Substitutions in a nanobody directed at a CD59-like protein

The target was a CD59 glycoprotein-like protein from Euteleosteomorpha: MERCQYSDRYRTMKFLVLSLALALVFTTGSSLNCHRCVSRHAGQSCDLIMESCKPGKDACAAAKFTRAPFGQYQKCMAMSDCEMLKRNSYIEMKCCDGDMCNTF

The starting binder was a nanobody: DVQLVESGGGLVQPGGSLRLSCAASGDTFSIELMGWYRQAPGKQRELVATITSKGSINYADSVKGRFTISRDNAKNTVYLQMNSLRPEDTAVYYCNALVRVGDTRLKQYWGQGTLVTVSS

Computed backbone of the complex, before any changes:
């Protein structure tokens, strides 16, 4: 009796510790946050805003347009959309999936 | 309000190392990001490294592999370990914090800066 209860308690405690550790890993993998700023032309300032990305937006984007009016933006975006826009020669595009990674 | 105090700057020879510290005090509960910027004479301030409250890290390309940012949450302190220093790393290094002040709005705080000089 005592040996069985002891073994079960140790397994239960090990499993609970493993479950808590796994839960911490899952909670640290919550939704992506990105810088958010939209400037329609060169020199336009933005408020400092953090955007929590909605489902389906798994990347942070930072884009500068090399043609007039030389706008730029930072926002959440689907990685596939960001990589597609990267093909445009008039856009200097950064695509990344790290928290708040879309700095210039 | 948040206050940031840098330390650890100084004069070092090329190839040497320095460790910068930035201690945050005040209302530190809502800090979302801390990091380091630098400004060399005649240049614009540039990003060096950031670390978010979630532990995500970002480096400028010019310092990748040489600099390491880390954080001690118990002390509300971030560190910048700078190895393999070069003369072009000479700058005033500023600590920066982004503090959440609403649902999405961030307020930026700066330290006073610490001078790093890399010279033979």
């Amino acid at each position: 009796m005592e040996r069985c209860q002891y073994s079960d308690r140790y397994r239960t405690m090990k499993f609970l510790v493993l479950s808590l550790a796994l839960a911490l890993v899952f909670t640290t993998g919550s939704s992506l946050n990105c810088h958010r700023c939209v400037s329609r032309h060169a020199g336009q300032s933005c408020d400092l805003i953090m955007e929590s990305c909605k489902p389906g937006k798994d990347a942070c984007a930072a884009a500068k347009f090399t043609r007039a009016p030389f706008g730029q933006y930072q926002k959440c975006m689907a990685m596939s959309d960001c990589e597609m826009l990267k093909r445009n020669s008039y856009i200097e595009m950064k695509c990344c999936d790290g928290d708040m990674c879309n700095t210039f | 309000d948040v206050q940031l105090v840098e330390s650890g700057g100084g004069l070092v020879q090329p190839g040497g190392s320095l460790r910068l510290s930035c201690a945050a005090s005040g209302d530190t509960f809502s800090i979302e990001l801390m990091g380091w910027y630098r400004q060399a004479p005649g240049k614009q301030r540039e990003l060096v490294a950031t670390i978010t409250s979630k532990g995500s890290i970002n480096y400028a390309d010019s310092v990748k592999g040489r600099f390491t940012i880390s954080r001690d949450n118990a002390k509300n302190t971030v560190y910048l370990q700078m190895n393999s220093l070069r003369p072009e790393d000479t700058a005033v290094y500023y600590c920066n914090a982004l503090v959440r002040v609403g649902d999405t709005r961030l307020k930026q705080y700066w330290g006073q800066g610490t001078l790093v000089t890399v010279s033979s």

Residues are numbered sequentially along each chain, not by an antibody scheme. All structures and binding effects were computed rather than measured, and may be mistaken.

The site had two parts. Along the target's stretch from D47 to M50, the binder's CDR3 made backbone hydrogen bonds through T104 and L106 and a salt bridge through R105, while E32 of CDR1 rested against target M50. At the target's loop around D99 and M100, CDR2 made hydrogen bonds through T52, S56 and N58, and its K54 reached target S31.

The first mutant carried T104V in CDR3, and the predicted effect on binding was neutral. Valine kept the backbone hydrogen bond to target M50 and added packing against target I49. A main-chain bond needs no side-chain hydroxyl, which may explain the tolerance. The starting sequence remained the best design so far.

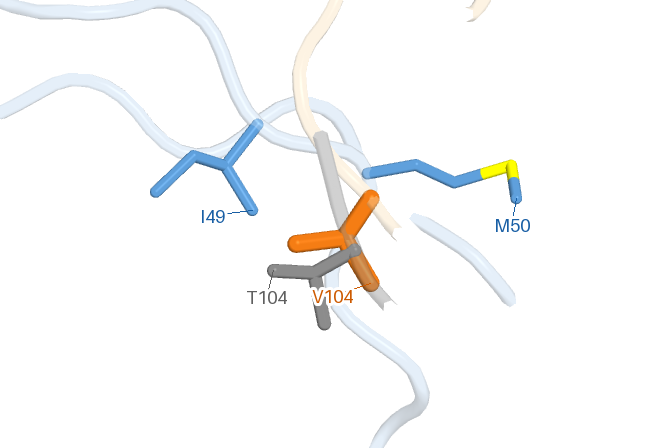
T104V beside target I49 and M50, with the old side chain gray, the new one orange and target residues blue. The close-ups each come from a single predicted structure, whose polar contacts are dashed; the description keeps to bonds found in a majority of the models.

The mutant combining S56T, L98F and T104L was set against the best design so far, and its predicted binding was inferior. Binder S56 had bonded to the backbone of target D99, L98 had grazed target H35 and L48, and T104 had paired with target M50. The mutant could not be placed reliably, so no single substitution could be blamed.

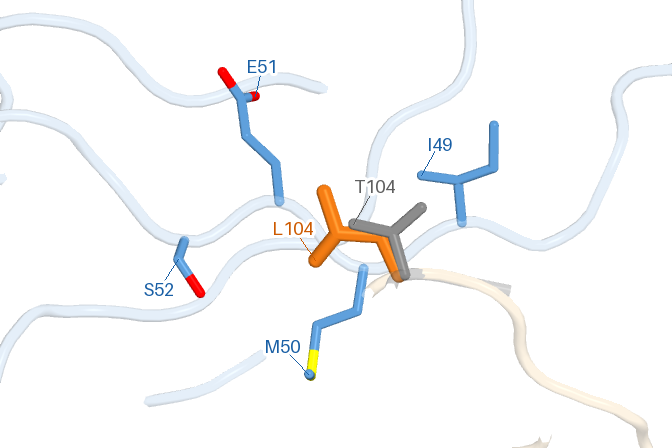
T104L laid onto the earlier pose, near target I49 to S52.

With K54R, T104I and L106I, the nanobody was predicted to be a far worse binder, and its position on the target was uncertain. Both CDR3 residues that paired with the target's backbone had become isoleucine, whose branch near the main chain might have disturbed that pairing, though the cause was not isolated. Neither triple mutant was kept.

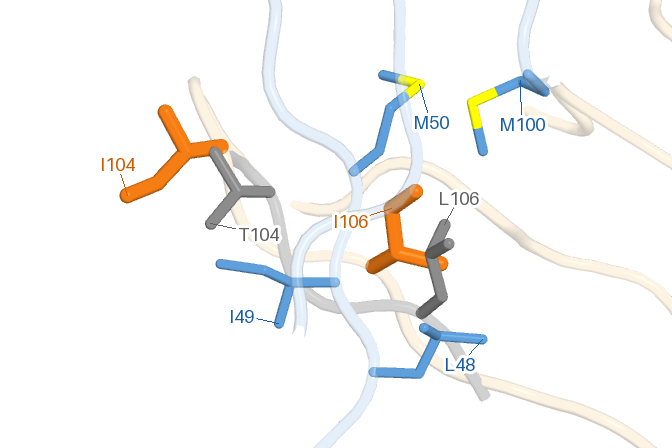
L106I and T104I with target L48, I49, M50 and M100.

Once T52S was in CDR2, predicted affinity was higher. Serine kept the hydrogen bond and packing with target D99 but gave up the contact with target M100. Binder S56 now also touched target G98, and binder L98 replaced Q108 against target L48. Removing a methyl group may have let the loop settle more comfortably. This became the best design so far.

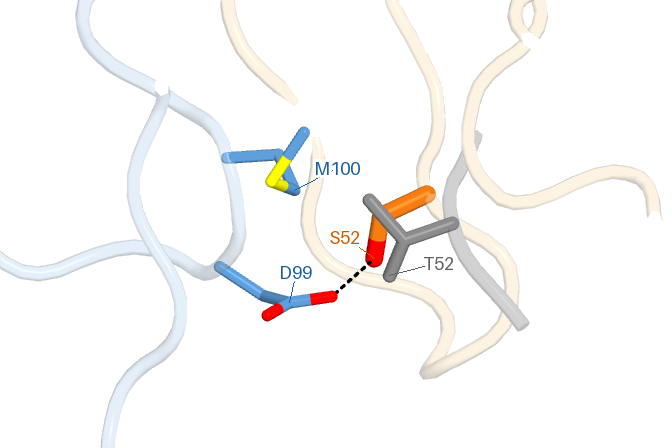
T52S beside target D99 and M100.

Together, L33I, S56R and R105K made the binder less sticky toward the target in the model. Binder L33 had rested on target M100, S56 on target G98 and D99, and R105 lightly on target L48. No dependable arrangement emerged. Arginine may have been too large for the close approach at 56, but this was not tested alone, and the mutant was dropped.

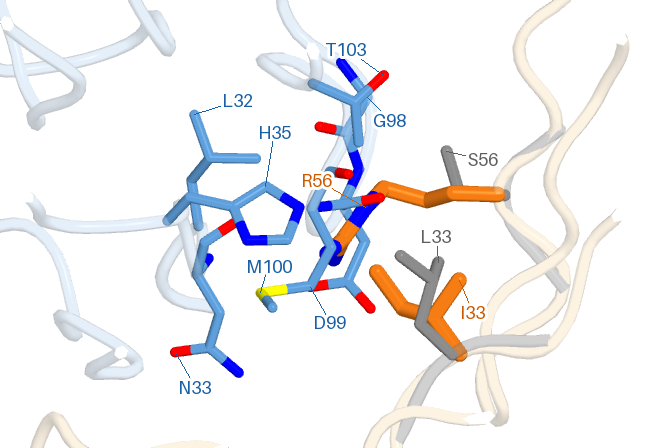
S56R and L33I laid onto the earlier pose, near target N33, H35 and G98 to M100.

Under T104E, predicted affinity held steady. Like valine, glutamate preserved the backbone bond to target M50 and lay against target I49, although light contacts from binder S56 and L98 disappeared. Tolerance of such different side chains suggested that the main chain did the work here. Threonine stayed.

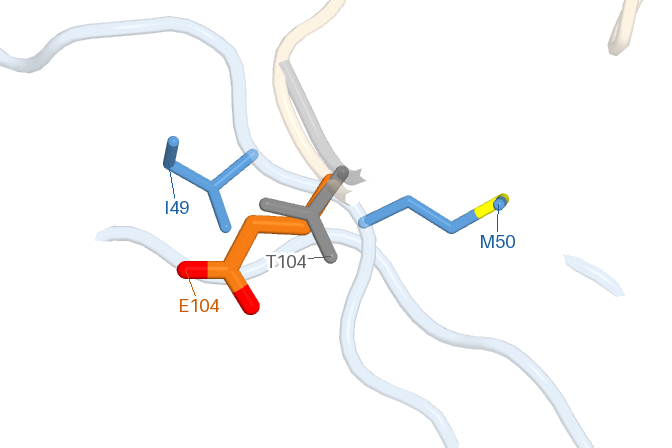
T104E beside target I49 and M50.

L33I alone, in CDR1, had a neutral predicted effect. Isoleucine met target M100 as leucine had, while binder L98 and L106 lost their contacts with target L48 and I49, respectively. The isomer was not adopted, but its tolerance pointed toward S56R, R105K or the combination as the cause of the earlier loss.

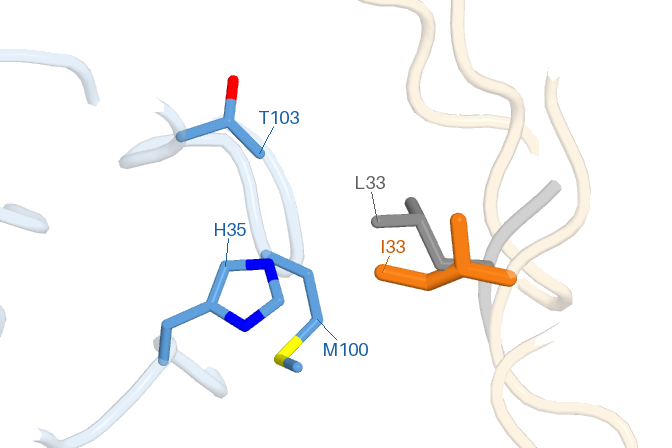
L33I among target H35, M100 and T103.

The R105L mutant was compared with the best design so far, and its computed binding was far inferior, with no well-defined complex. Arginine only brushed target L48 in the parent, which did not explain so large a loss. It had formed a salt bridge with target D47 in the starting design, however, so its charge may have mattered. Arginine was retained.

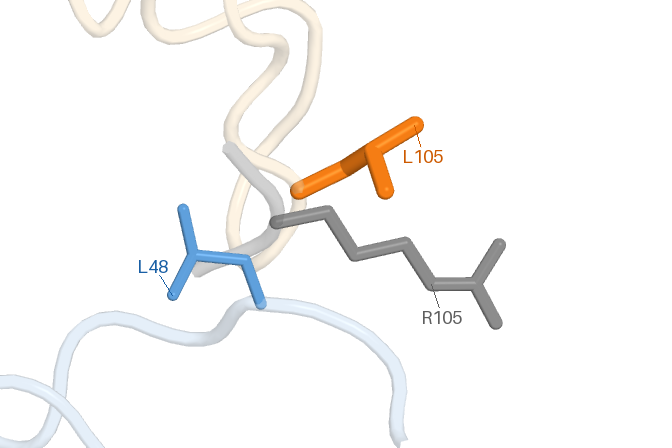
R105L laid onto the earlier pose, beside target L48.

The L106F mutant was predicted to be a far worse binder and was discarded. Leucine had bonded to the backbone of target L48 while fitting against target L48, I49 and M50. Phenylalanine gave no trustworthy placement; its rigid ring was plausibly too bulky to allow both the packing and the backbone pairing.

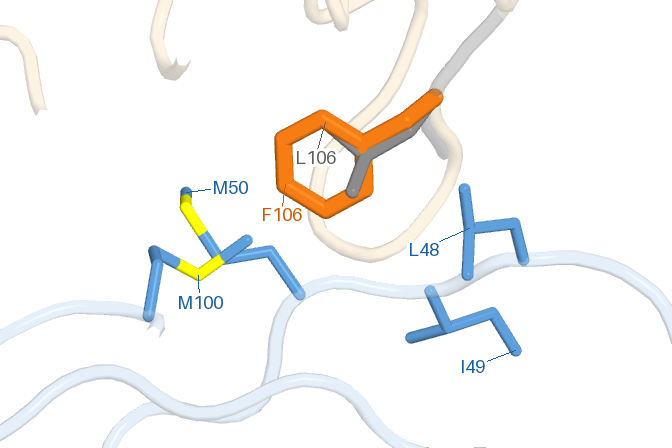
L106F laid onto the earlier pose, among target L48 to M50 and M100.

With S52P in the sequence, predicted affinity was far lower, and the binder's location became unclear. Proline lacks the hydroxyl suited to bonding with target D99 and also constrains the backbone, either of which could have upset CDR2. Serine stayed.

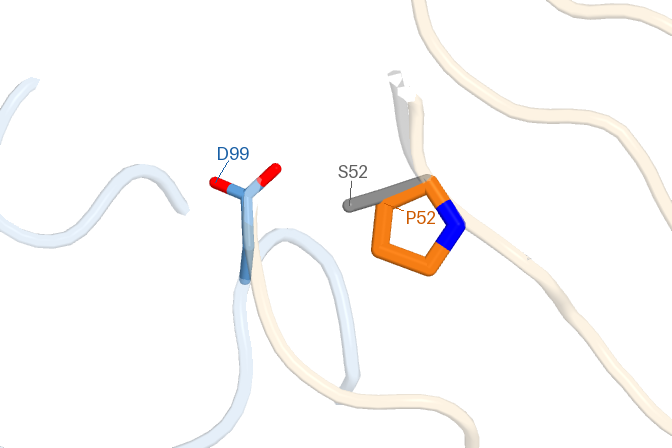
S52P laid onto the earlier pose, beside target D99.

L33F left the modelled binder far less sticky, without a convincing fit to the target, and was rejected. Since leucine and isoleucine both fitted against target M100, the space there apparently accepted a medium aliphatic chain but not an aromatic ring.

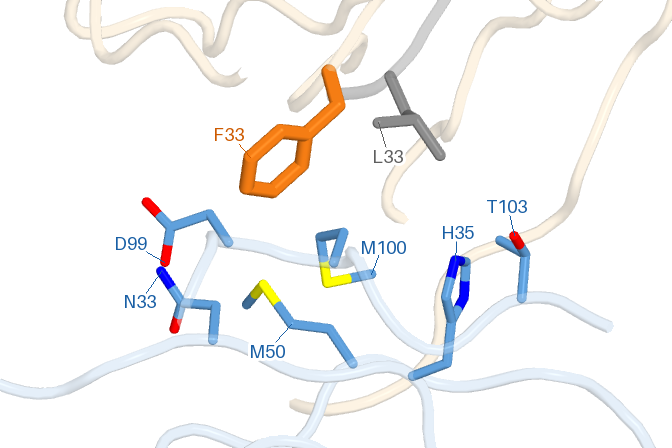
L33F among target N33, H35, M50, D99, M100 and T103.

Under S52I, K54D and S56A, predicted affinity went down sharply. All three original residues had touched target D99. The mutant lost two hydroxyls and put a negative charge near that aspartate, a plausible mismatch, although no reliable structure was available to show it. It was set aside.

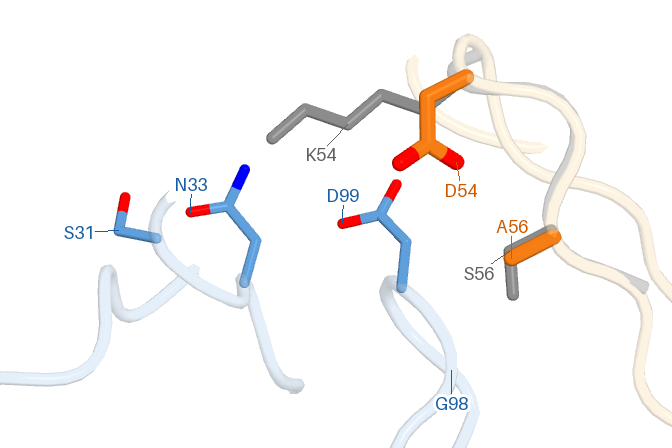
K54D and S56A laid onto the earlier pose, near target S31, N33, G98 and D99.

The predicted effect of L33F, S56Q and L106V was strongly negative, and the complex was again ill defined. The substitutions fell at contacts with target M100, D99 and L48 to M50. L33F had been damaging alone, so this rejected mutant said little about the other two.

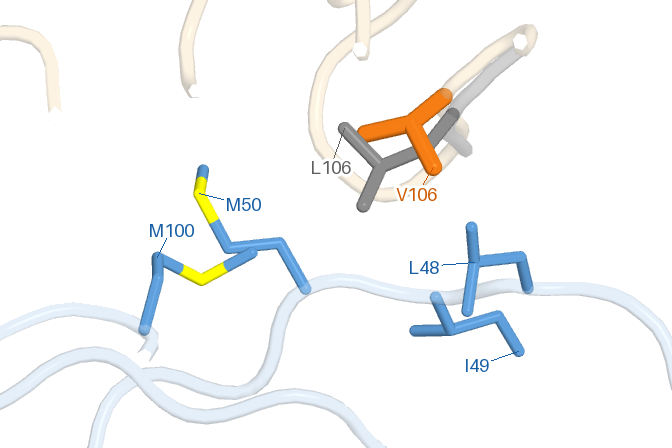
L106V laid onto the earlier pose, among target L48 to M50 and M100.

The mutant with K54R, S56G and N58L was indistinguishable from the best design so far in predicted binding. Arginine traded lysine's hydrogen bond to target S31 for a salt bridge with target D99. Glycine lost serine's bond to the D99 backbone, and leucine packed against target C101, whose backbone asparagine had bonded in the parent. Gains and losses may have cancelled, and none of these substitutions was kept.

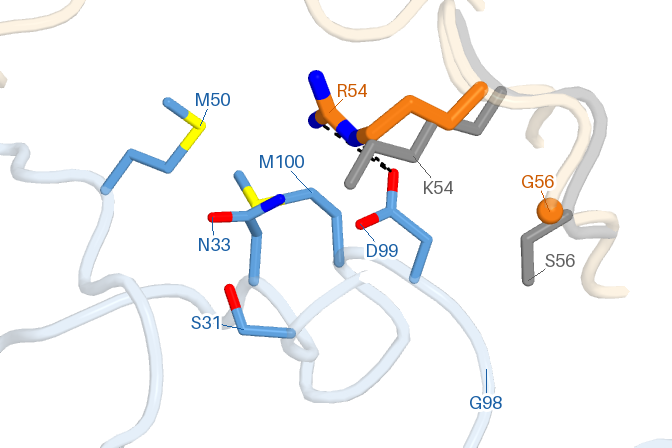
K54R and S56G near target S31, N33 and G98 to M100.

With N58E, R100K and Q108E, the nanobody was predicted to be a better binder. Binder E58 lay against target C101 in place of the hydrogen bond, K100 packed on target M50 where arginine had only grazed it, and position 108 made no lasting contact before or after. The gain could not be assigned to one substitution, and all three entered the best design so far.

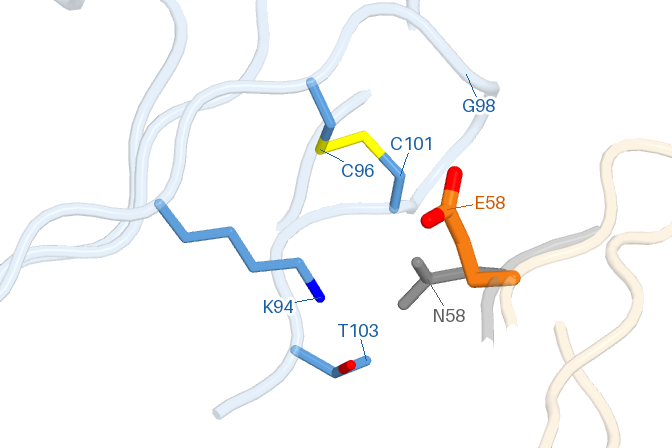
N58E near target K94, C96, G98, C101 and T103.

Once S52T restored the original threonine, predicted affinity was lower. The bond to target D99 persisted and the contact with target M100 returned, but binder S56 lost its contact with target G98. This mirrored the earlier result and supported keeping the smaller serine.

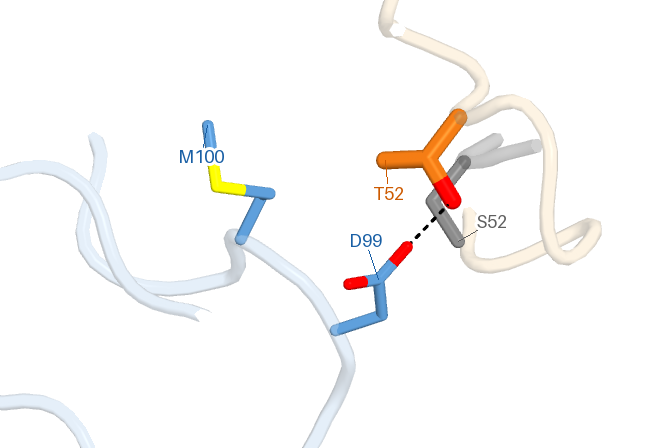
S52T beside target D99 and M100.

K54H made the binder less sticky in the model. Lysine by now simply lay against target D99; histidine did so too and added a hydrogen bond, while binder L106 lost its contact with target I49. Histidine is mostly uncharged at neutral pH, so the new bond may not have repaid the lost attraction to aspartate. Lysine stayed.

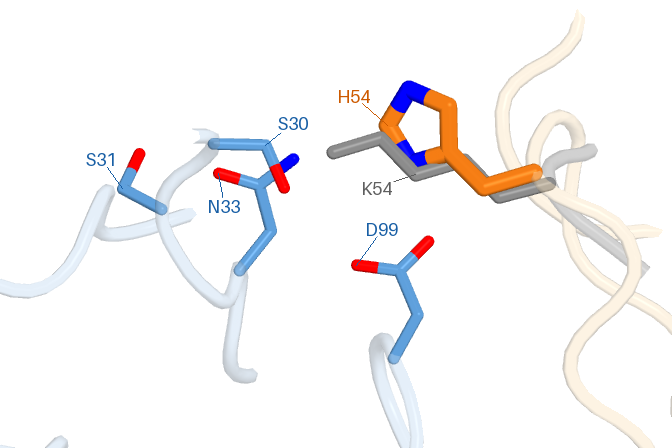
K54H near target S30, S31, N33 and D99.

Under K54I, predicted affinity went down, although isoleucine still packed against target D99. This again suggested that positive charge mattered at 54, consistent with the tolerated mutant containing arginine. The substitution was dropped.

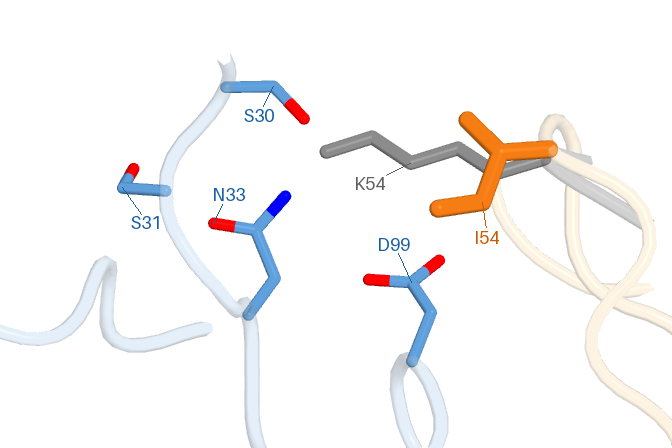
K54I near target S30, S31, N33 and D99.

The predicted effect of L98R, in CDR3, was strongly positive. Leucine had packed only against target L48. Arginine kept that contact and extended to target H35, packing against it and forming a hydrogen bond. Its long aliphatic stem and polar tip apparently suited a spot where a hydrophobic residue adjoins a polar one. The substitution was kept.

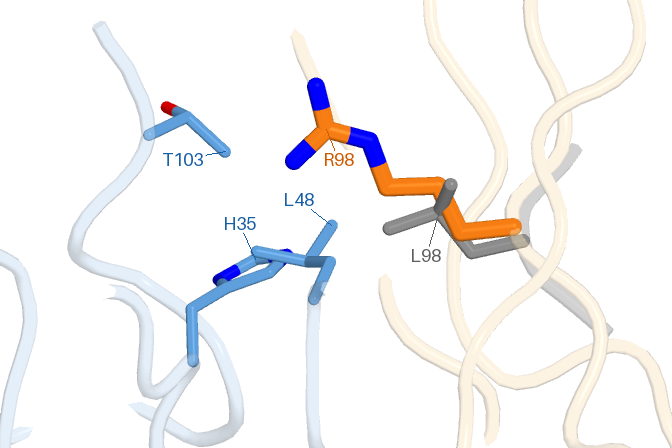
L98R among target H35, L48 and T103.

The best design overall carried T52S, N58E, L98R, R100K and Q108E, and was predicted, with a confidently modelled interface, to bind far better than the start: DVQLVESGGGLVQPGGSLRLSCAASGDTFSIELMGWYRQAPGKQRELVATISSKGSIEYADSVKGRFTISRDNAKNTVYLQMNSLRPEDTAVYYCNARVKVGDTRLKEYWGQGTLVTVSS

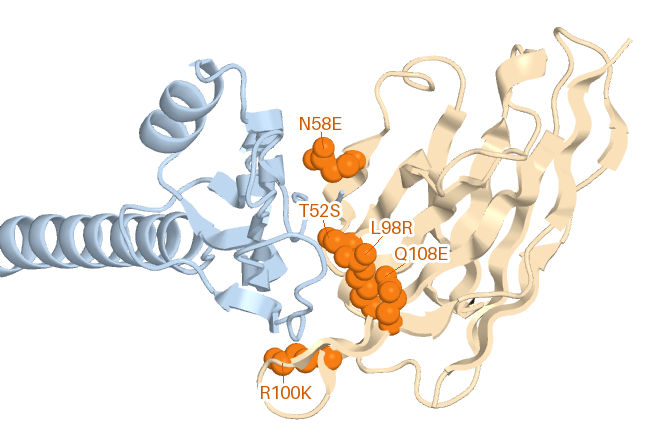
The final complex, with the target pale blue, the binder pale orange and the changed side chains as orange spheres.

The predictions favored a binder whose CDR3 paired with the backbone of target L48 and M50, with leucine at binder 106 for packing and some freedom at 104. They favored arginine at 98 to reach target H35, and arginine at 105, which bridged to target D47 in the final model. Around target D99, they favored serine at binder 52 and a positive side chain at 54, with a small residue at 56 as a more tentative preference. Binder E58, K100 and E108 were supported only as a group. The changes to avoid were phenylalanine at binder 33 or 106, proline or threonine at 52, histidine or isoleucine at 54, and leucine at 105.